A nanobody on the charged, greasy face of an HTH HARE-type domain

The site considered here poses a mixed chemical problem. It lies on an HTH HARE-type domain-containing protein from a Leptospiraceae bacterium, and its center is a helix carrying K15, T16, L19, E20 and K23. L19 offers a greasy patch, extended by L76 from a nearby loop, V86 from a strand and the ring of Y62. Around that patch sit charged and polar groups: the lysines and E20 on the helix, and R10, Q11, R12 and Y13 in the loop just before it. A binder has to cover the greasy part with side chains that shed water easily, yet leave no charge badly placed at the rim.

Target sequence: MKVEHKKTLRQRYIKTAILEILKKETNPLAPKEVYEKIISEGLYNFKAKNPISLISTELRSYCKGVNTSTSKEPKLFEMVDGKYRVLS

The binder was a nanobody, which meets its target mainly through three loops, CDR1, CDR2 and CDR3. Residues in both chains are numbered sequentially from the first one shown.

Starting nanobody: DVQLVESGGGLVNPGGSLRLSCAASGRISILDIMGWFRQAPGKEREFVVAIDVFGDTEDAVSLEGRFTISRDNAKNTVYLQINSLRPEDTAVYYCASSRTVYLEGRQGESGYDYWGQGTLVTVSS

Predicted structure:
């Protein structure tokens, strides 16, 4: 049931918060920069000790051409000099 | 701008199945929410099903799971699989897209920014 554990949708999923930030950005962002914007816009409430590491893991999982054991589909991002943007 | 073109409509027997396609072109982003709506003769357009970029879906409960959405990102195409067709499923089916990444709350027409012209499905009686 899609409403049984209500949070705001933005606070449910780190991947959705990341996509919201990067979809509107014109330049690639580093994981720390993505973190800062998520916090600034209130898109996700991190409870882990290392939220930037979680963001980095999600970015790599959906990134084209990045070799990771947690690879997921569809690929949504590309990496440019260690920073991430949505696929062009 | 975004252009959405539905296809696959036609005449089908009760109990049959049909797959509709929605090809997206222009400045489309596969990152957008995609949805299907339908409008039966004399009725308001109603929500059928939607899918987000991650493949998560939300469907109208009243349709009893007979309608399944899928997407093929390589082809910029979304599909609507309609099973166990009934005469009341006769309608013009519309594809729509929304610029948001949030699937919840996308059961209303006002949540969608771009619309196709529709494809007619007729279920014989």
């Amino acid at each position: 049931m899609k409403v049984e554990h209500k949070k705001t949708l933005r606070q449910r999923y780190i991947k959705t918060a990341i996509l919201e930030i990067l979809k509107k950005e014109t330049n690639p962002l580093a994981p720390k920069e993505v973190y800062e914007k998520i916090i600034s816009e209130g898109l996700y409430n991190f409870k882990a000790k290392n939220p930037i590491s979680l963001i980095s893991t999600e970015l790599r999982s959906y990134c084209k051409g990045v070799n990771t054991s947690t690879s997921k589909e569809p690929k949504l991002f590309e990496m440019v000099d260690g920073k991430y943007r949505v696929l062009s | 701008d975004v252009q959405l073109v539905e296809s696959g409509g036609g005449l089908v027997n009760p109990g049959g199945s049909l797959r509709l396609s929605c090809a997206a072109s222009g400045r489309i982003s596969i990152l957008d929410i995609m949805g299907w709506f339908r409008q039966a003769p004399g009725k308001e357009r109603e929500f059928v099903v939607a899918i987000d970029v991650f493949g998560d879906t939300e469907d109208a409960v009243s349709l009893e799971g007979r309608f399944t959405i899928s997407r093929d990102n390589a082809k910029n195409t979304v599909y609507l699989q309609i099973n166990s067709l009934r005469p009341e499923d006769t309608a013009v089916y519309y594809c729509a897209s929304s610029r948001t990444v949030y699937l919840e709350g996308r059961q209303g027409e006002s949540g969608y920014d771009y619309w196709g012209q529709g494809t007619l499905v007729t279920v014989s009686s």

In the starting model, F54 in CDR2 lay across the target's K15, L19, Y62 and L76, with V53 beside it on L76. L31 in CDR1 rested on K23 and V86, and D32 formed a salt bridge with K23. From CDR3, V101 covered T16, L19 and E20, Y102 leaned on T16, E104 paired with R12, and the backbone of R99 hydrogen-bonded to K23. The structures are models, and every effect on binding was read from how a structure prediction model scored the interface; nothing was measured.

The first variant was D56L/D59Q, two substitutions in CDR2. D56 had only grazed the target's K15, and D59 had no lasting contact. The pair was predicted to improve binding, and both substitutions were carried forward. L56 now packed against the target's Y13, while Q59 still touched nothing steadily. The whole pose shifted a little: the binder's I30 gained a contact with P74, and V101 lost its contact with T16. A likely reason is that a greasy leucine suits the tyrosine ring better than a charged aspartate does, though the two substitutions were not separated.

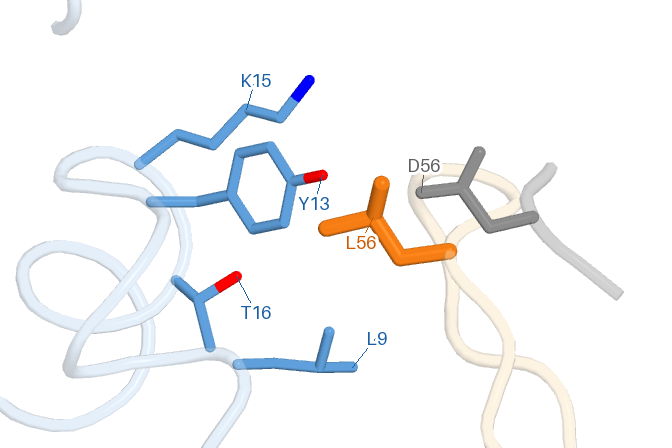
Close-up of D56L, with the old side chain in gray, the new one in orange and the target's L9, Y13, K15 and T16 in blue. Only one of the repeated predictions is pictured each time, with dashes for its possible hydrogen bonds; a bond that most other predictions lack is treated as absent in the text.

Next came F54L, at the center of CDR2, where the phenylalanine spanned the target's K15, L19, Y62 and L76. This variant was predicted to bind far more weakly, and F54 was kept. The model no longer settled on a placement it trusted, so no new contacts can be read. Leucine is greasy too, but it is smaller and lacks the flat aromatic ring, which probably left this broad patch poorly filled.

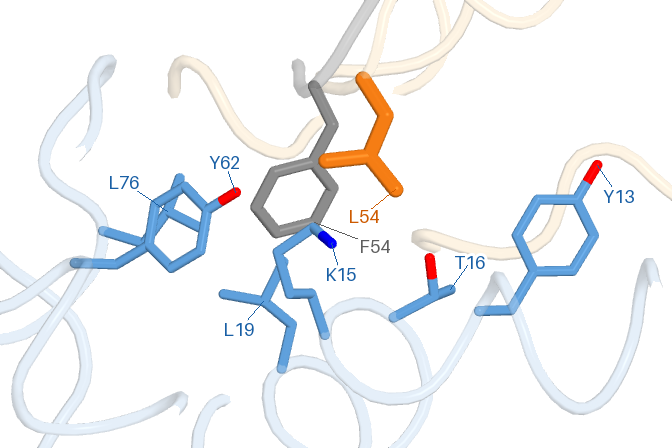
Close-up of F54L with the target's Y13, K15, T16, L19, Y62 and L76.

Y102N changed a CDR3 residue that, in the best design so far, lay against the target's R10 and E20. The variant outperformed its parent in silico, and N102 was carried forward. The asparagine made only light contact with L9, T16 and E20, so the contacts alone don't explain the gain. A smaller polar side chain may simply sit more easily among these mostly polar and charged neighbors.

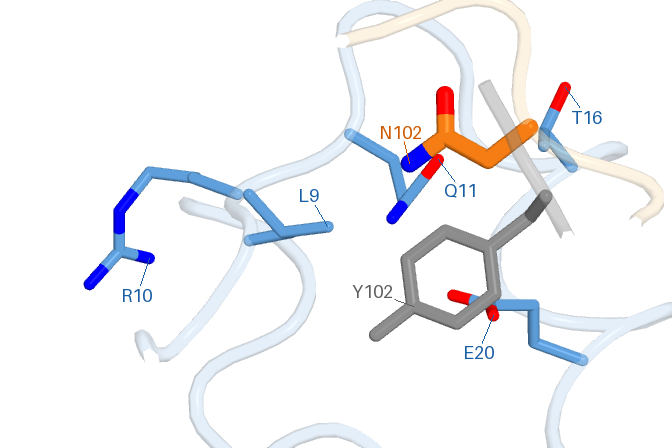
Close-up of Y102N with the target's L9, R10, Q11, T16 and E20.

In CDR1, L31Q replaced a leucine that packed on the target's L19 and K23. The substitution was predicted to impair binding, and L31 stayed. Q31 still reached L19 but lost K23, even as the neighboring D32 regained its salt bridge with that lysine. Glutamine's polar amide is a poorer partner than leucine for a greasy residue like L19, which may have outweighed the extra salt bridge.

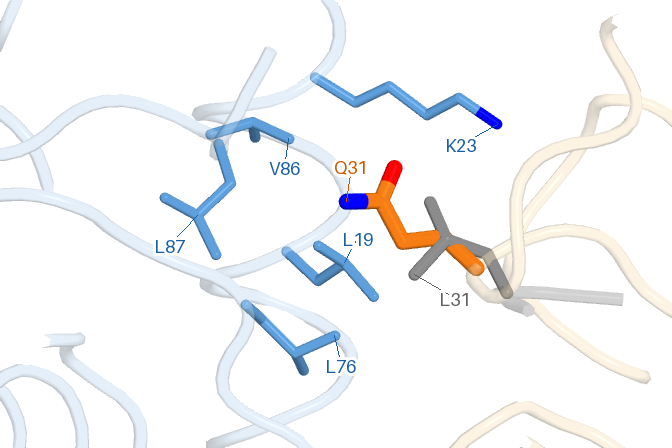
Close-up of L31Q with the target's L19, K23, L76, V86 and L87.

L31N/T100V tried a shorter amide at the same CDR1 position, together with a CDR3 change at a residue that had no steady contact. L31 was again the residue resting on the target's L19 and K23. The pair was predicted to be strongly deleterious and was dropped. On paper little had been lost: N31 touched the same two residues, V100 still touched nothing, and D32 once more paired with K23. The contacts therefore don't account for the size of the drop, and the two substitutions can't be told apart.

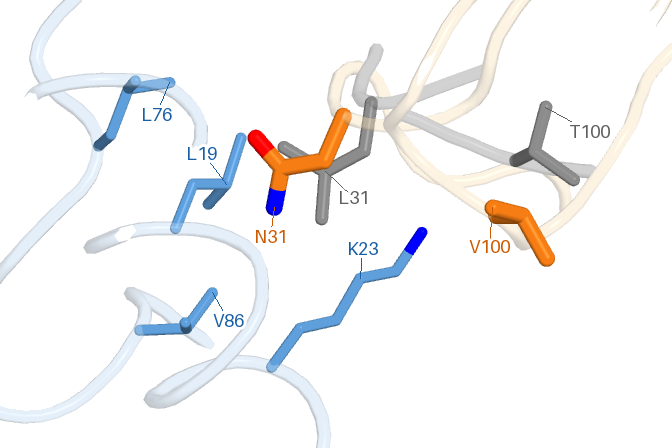
Close-up of L31N, from the L31N/T100V variant, with the target's L19, K23, L76 and V86.

The variant E58K/R99G altered two charged residues. E58 in CDR2 formed a salt bridge with the target's R12, and R99 in CDR3 held K23 through a backbone hydrogen bond. Together the substitutions were predicted to weaken binding, and neither was kept. K58 found no steady partner, whereas G99 kept the hydrogen bond, as it could because the bond belongs to the backbone. D32 gained a salt bridge with K23, and N102 a contact with Q11. Swapping an acid for a base near R12 plausibly turned attraction into repulsion, but a share for R99G can't be excluded.

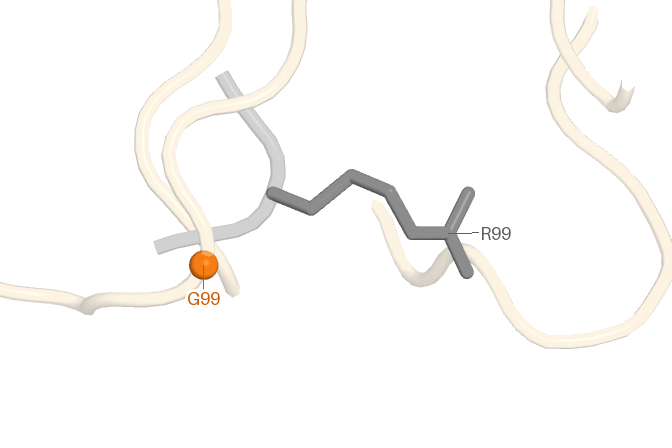
Close-up of R99G, from the E58K/R99G variant; no target residue is close enough to be drawn.

I30T/D52Y joined a CDR1 substitution to one in CDR2. Both original residues made slight contacts, I30 with the target's L76 and D52 with T16. The variant underperformed badly in silico, and the best design so far was unchanged. With no trustworthy placement to inspect, the loss can't be assigned to either position. Threonine is more polar than isoleucine, and tyrosine is far bulkier than aspartate, so either could have been at fault.

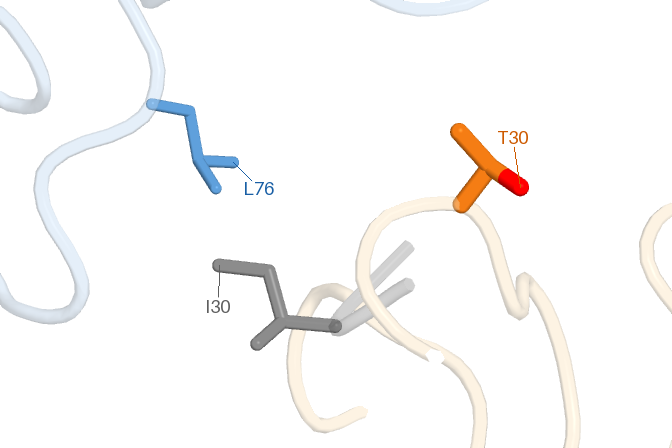
Close-up of I30T, from the I30T/D52Y variant, laid onto the earlier design's pose, with the target's L76.

D52E tested the CDR2 position alone, and gently: the acid remained, one carbon longer. D52 had no more than a light touch on the target's T16. Even so, binding was predicted to be far weaker, and D52 was retained. The model again gave no placement worth reading. So slight a contact doesn't explain so large a loss; since the charge was unchanged, the added length is the likeliest cause.

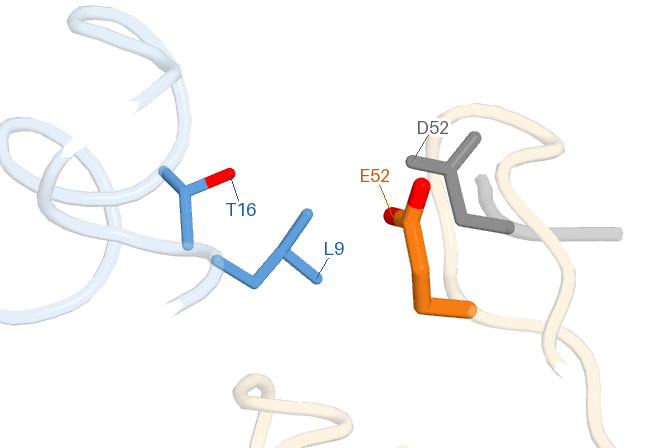
Close-up of D52E with the target's L9 and T16.

L56D returned an aspartate to the CDR2 position where leucine packed on the target's Y13. The reversal was predicted to be strongly deleterious, and L56 stayed. D56 lost Y13 and merely brushed K15, much as the aspartate had in the starting model. Nearness to a positively charged lysine evidently didn't make up for the lost greasy contact. The result also suggests that leucine mattered in the earlier D56L/D59Q pair, since Q59 was present here throughout.

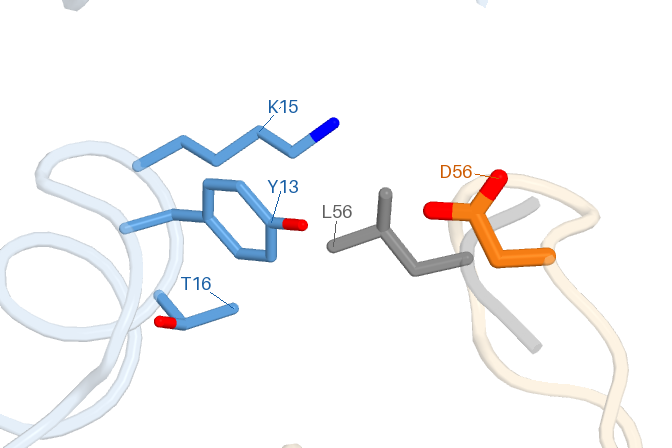
Close-up of L56D with the target's Y13, K15 and T16.

F54G/V101H struck two greasy contacts at once. F54 covered the target's K15, L19, Y62 and L76, and V101 in CDR3 packed on L19, E20 and K23. The variant was predicted to bind far more weakly and was set aside. No confident placement emerged. Glycine has no side chain with which to cover the patch, which may be reason enough; what histidine did at position 101 remains unknown.

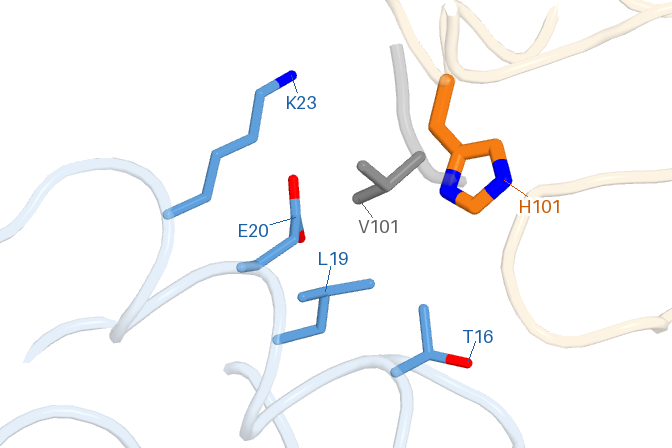
Close-up of V101H, from the F54G/V101H variant, laid onto the earlier design's pose, with the target's T16, L19, E20 and K23.

E104I replaced a CDR3 glutamate that had paired with the target's R12 in the starting model but had no steady contact by this stage. It was predicted to strengthen binding, and I104 was carried forward. The isoleucine packed on L9 and Q11, and N102 also came to rest on Q11. An idle charge had given way to a greasy side chain with L9 to lie against, which probably explains the gain.

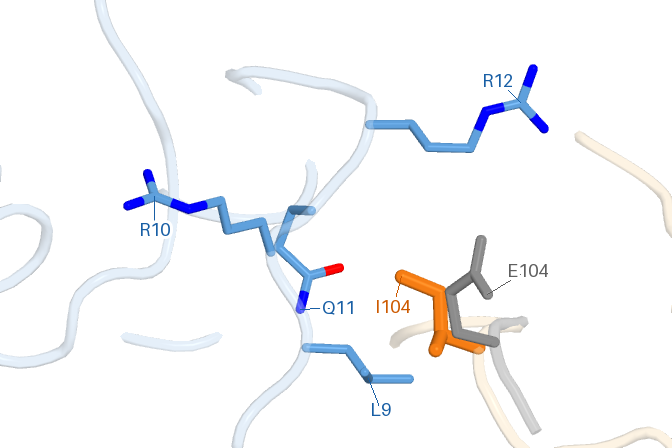
Close-up of E104I with the target's L9, R10, Q11 and R12.

L56V/I104F combined a trim in CDR2 with a larger, aromatic side chain in CDR3. L56 packed on the target's Y13, and I104 on L9 and Q11. The pair fared far worse in silico, so both original residues remained. V56 still packed on Y13, but F104 left L9 and Q11 for a glancing contact with R10 and R12. The bulkier ring may not have fitted where isoleucine did, although this variant alone couldn't show which substitution was to blame.

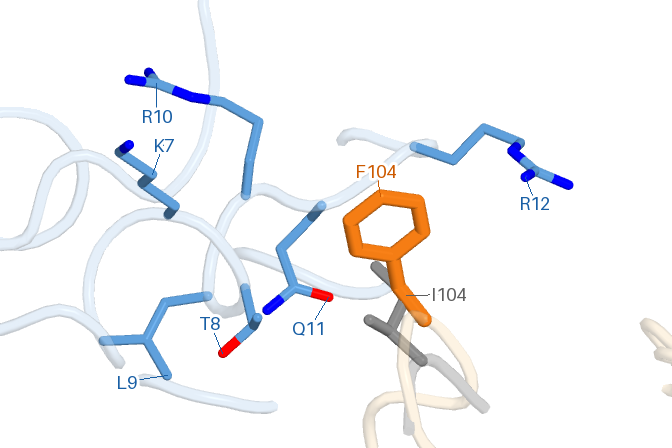
Close-up of I104F, from the L56V/I104F variant, with the target's K7, T8, L9, R10, Q11 and R12.

L56V was then made by itself, again at the residue packing on the target's Y13. It was predicted to be neutral, and L56 stayed in the best design so far. Valine kept the contact with Y13, as expected of another greasy side chain, if a smaller one. This points to I104F, or to its combination with L56V, as the source of the previous variant's loss.

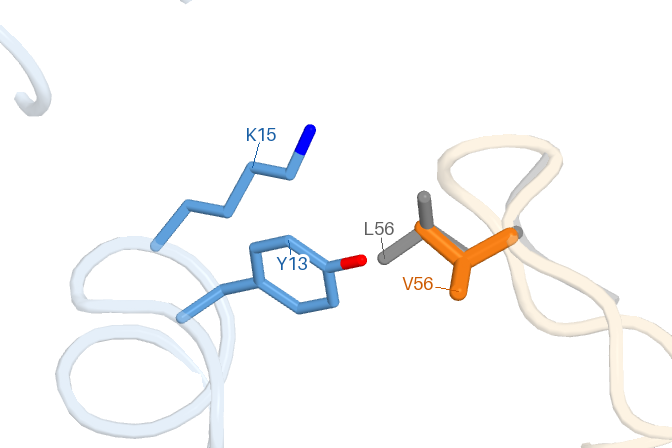
Close-up of L56V with the target's Y13 and K15.

F54L was repeated, now in a binder that also carried N102 and I104. F54 still held the target's K15, L19, Y62 and L76. The substitution was once more predicted to weaken binding greatly, and F54 was kept. The model again found no reliable placement. The changes in CDR3 had not made up for the missing aromatic ring.

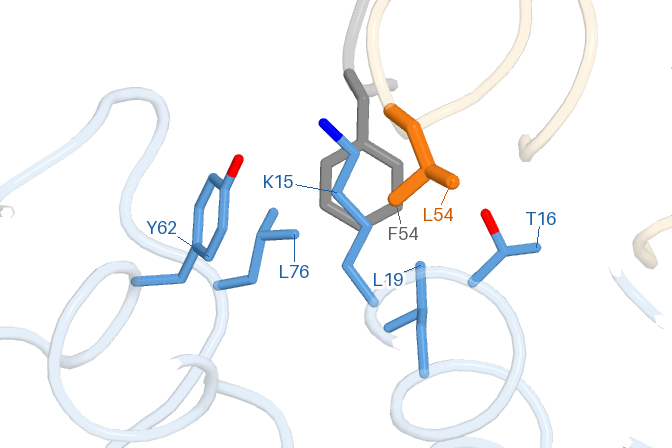
Close-up of F54L, laid onto the earlier design's pose, with the target's K15, T16, L19, Y62 and L76.

F54Y kept the ring and added a hydroxyl group, at the same contact with the target's K15, L19, Y62 and L76. Its predicted effect was heavily unfavorable, and phenylalanine stayed. No dependable placement was available to show why. As the ring was preserved, the likely culprit is the hydroxyl, which adds both bulk and polarity at a largely greasy contact.

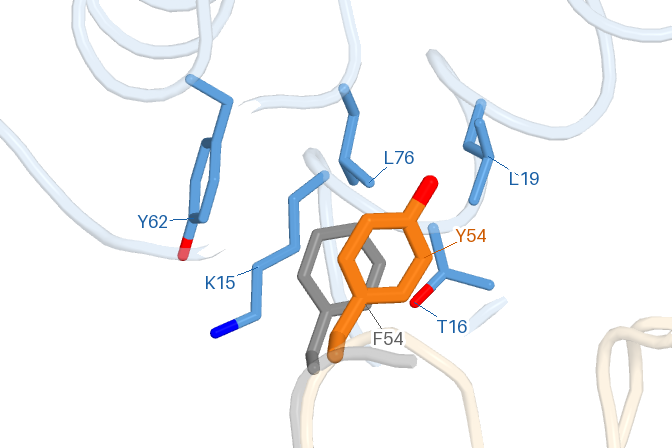
Close-up of F54Y, laid onto the earlier design's pose, with the target's K15, T16, L19, Y62 and L76.

F54I/N102S paired a branched greasy residue in CDR2 with a smaller polar one in CDR3. F54 made its usual broad contact with the target's K15, L19, Y62 and L76, while N102 packed on Q11. The variant was predicted to bind much more weakly, and neither substitution was kept. The placement was too uncertain to read. Isoleucine, like leucine, lacks the ring, so F54I is the likelier cause, but the pair left the merit of N102S open.

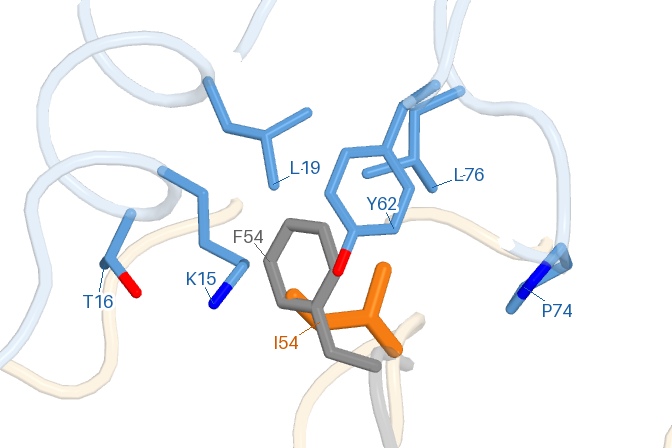
Close-up of F54I, from the F54I/N102S variant, with the target's K15, T16, L19, Y62, P74 and L76.

L56I/N102S put that serine alongside a different CDR2 change. L56 packed on the target's Y13, and N102 on Q11. This variant was predicted to bind more tightly than its parent, and both substitutions were carried forward. I56 maintained the contact with Y13, and S102 formed a hydrogen bond to Q11. A small polar side chain beside a polar glutamine is a sensible match, but the gain can't be divided between the two positions.

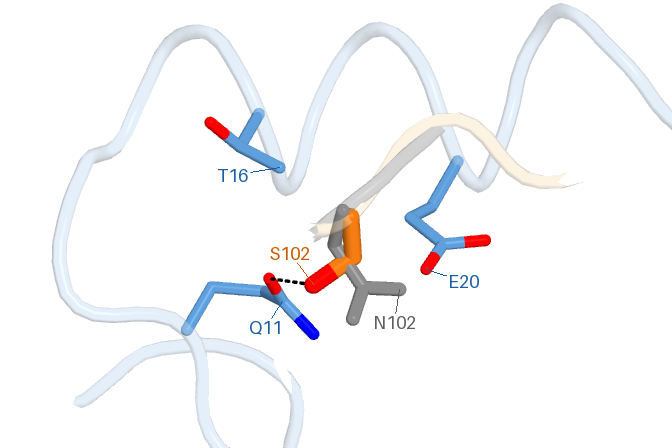
Close-up of N102S, from the L56I/N102S variant, with the target's Q11, T16 and E20.

I56G/S102F changed the same two positions again. I56 packed on the target's Y13, and S102 hydrogen-bonded to Q11. The outcome in silico was a large loss, and I56 and S102 remained. No credible placement was found. Glycine can't offer Y13 a greasy side chain and phenylalanine can't form serine's side-chain hydrogen bonds, so either substitution, or both, may have done the harm.

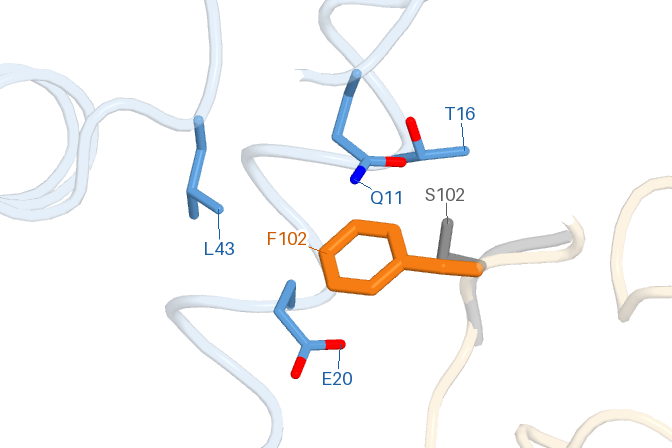
Close-up of S102F, from the I56G/S102F variant, with the target's Q11, T16, E20 and L43.

V53Y enlarged the CDR2 residue that packed on the target's L76. It was predicted to impair binding severely, and V53 was retained. The model gave no confident view of the tyrosine. Valine is compact and wholly greasy, whereas tyrosine is much larger and carries a hydroxyl, so a poor fit against L76 is the probable explanation.

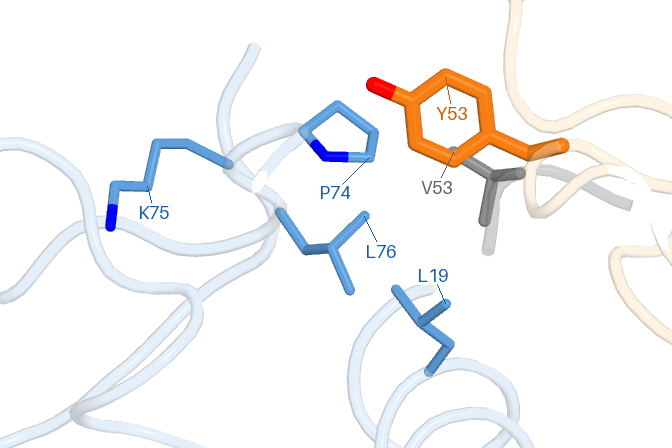
Close-up of V53Y with the target's L19, P74, K75 and L76.

The overall best design was therefore the one carrying D56I, D59Q, Y102S and E104I relative to the start. Its predicted binding was far better than that of the starting nanobody, and its interface was modeled with confidence.

Final nanobody: DVQLVESGGGLVNPGGSLRLSCAASGRISILDIMGWFRQAPGKEREFVVAIDVFGITEQAVSLEGRFTISRDNAKNTVYLQINSLRPEDTAVYYCASSRTVSLIGRQGESGYDYWGQGTLVTVSS

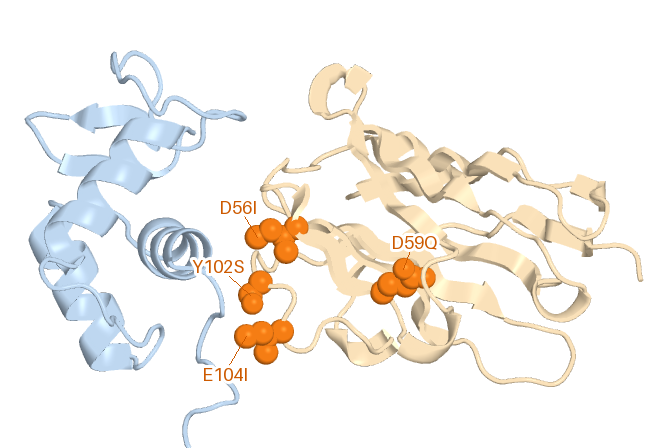
The whole final complex, with the target in pale blue, the binder in pale orange and the side chains that differ from the start as orange spheres.

Taken together, the predictions favor a greasy core with small, well-matched groups around it. Position 54 carries the center and calls for phenylalanine, lying across the target's K15, L19, Y62 and L76. Leucine failed there twice and tyrosine once, and the variants containing isoleucine or glycine also did badly. Beside it, position 53 favors compact valine against L76 over bulky tyrosine. Position 56 wants a greasy, aliphatic side chain on Y13: leucine and valine scored alike, isoleucine was part of a gain, and aspartate was clearly disfavored.

In CDR1, leucine at 31 is the safer choice over L19 and K23, since glutamine was worse and asparagine appeared only in a losing pair. In CDR3, position 104 favors isoleucine near L9 and Q11 over an unpaired glutamate, and probably over phenylalanine. Position 102 favors a small polar residue: asparagine beat tyrosine on its own, while serine's hydrogen bond to Q11 arrived together with L56I. V101 covers L19, E20 and K23 in the final model, but its only replacement was tested alongside the loss of F54, so its own importance is unsettled.

Some positions call for caution. D52 touches little, yet even glutamate was strongly disfavored there. An acid at 58 may help near R12, and a lysine there is best avoided, though that evidence came from a pair. The hydrogen bond from position 99 to K23 comes from the backbone and survived the change to glycine, so the loop's placement seems to matter more to that bond than the arginine side chain. Above all, the predictions advise against trimming or adding polarity to the greasy center, and against assuming that a new salt bridge to K23 will pay for the loss.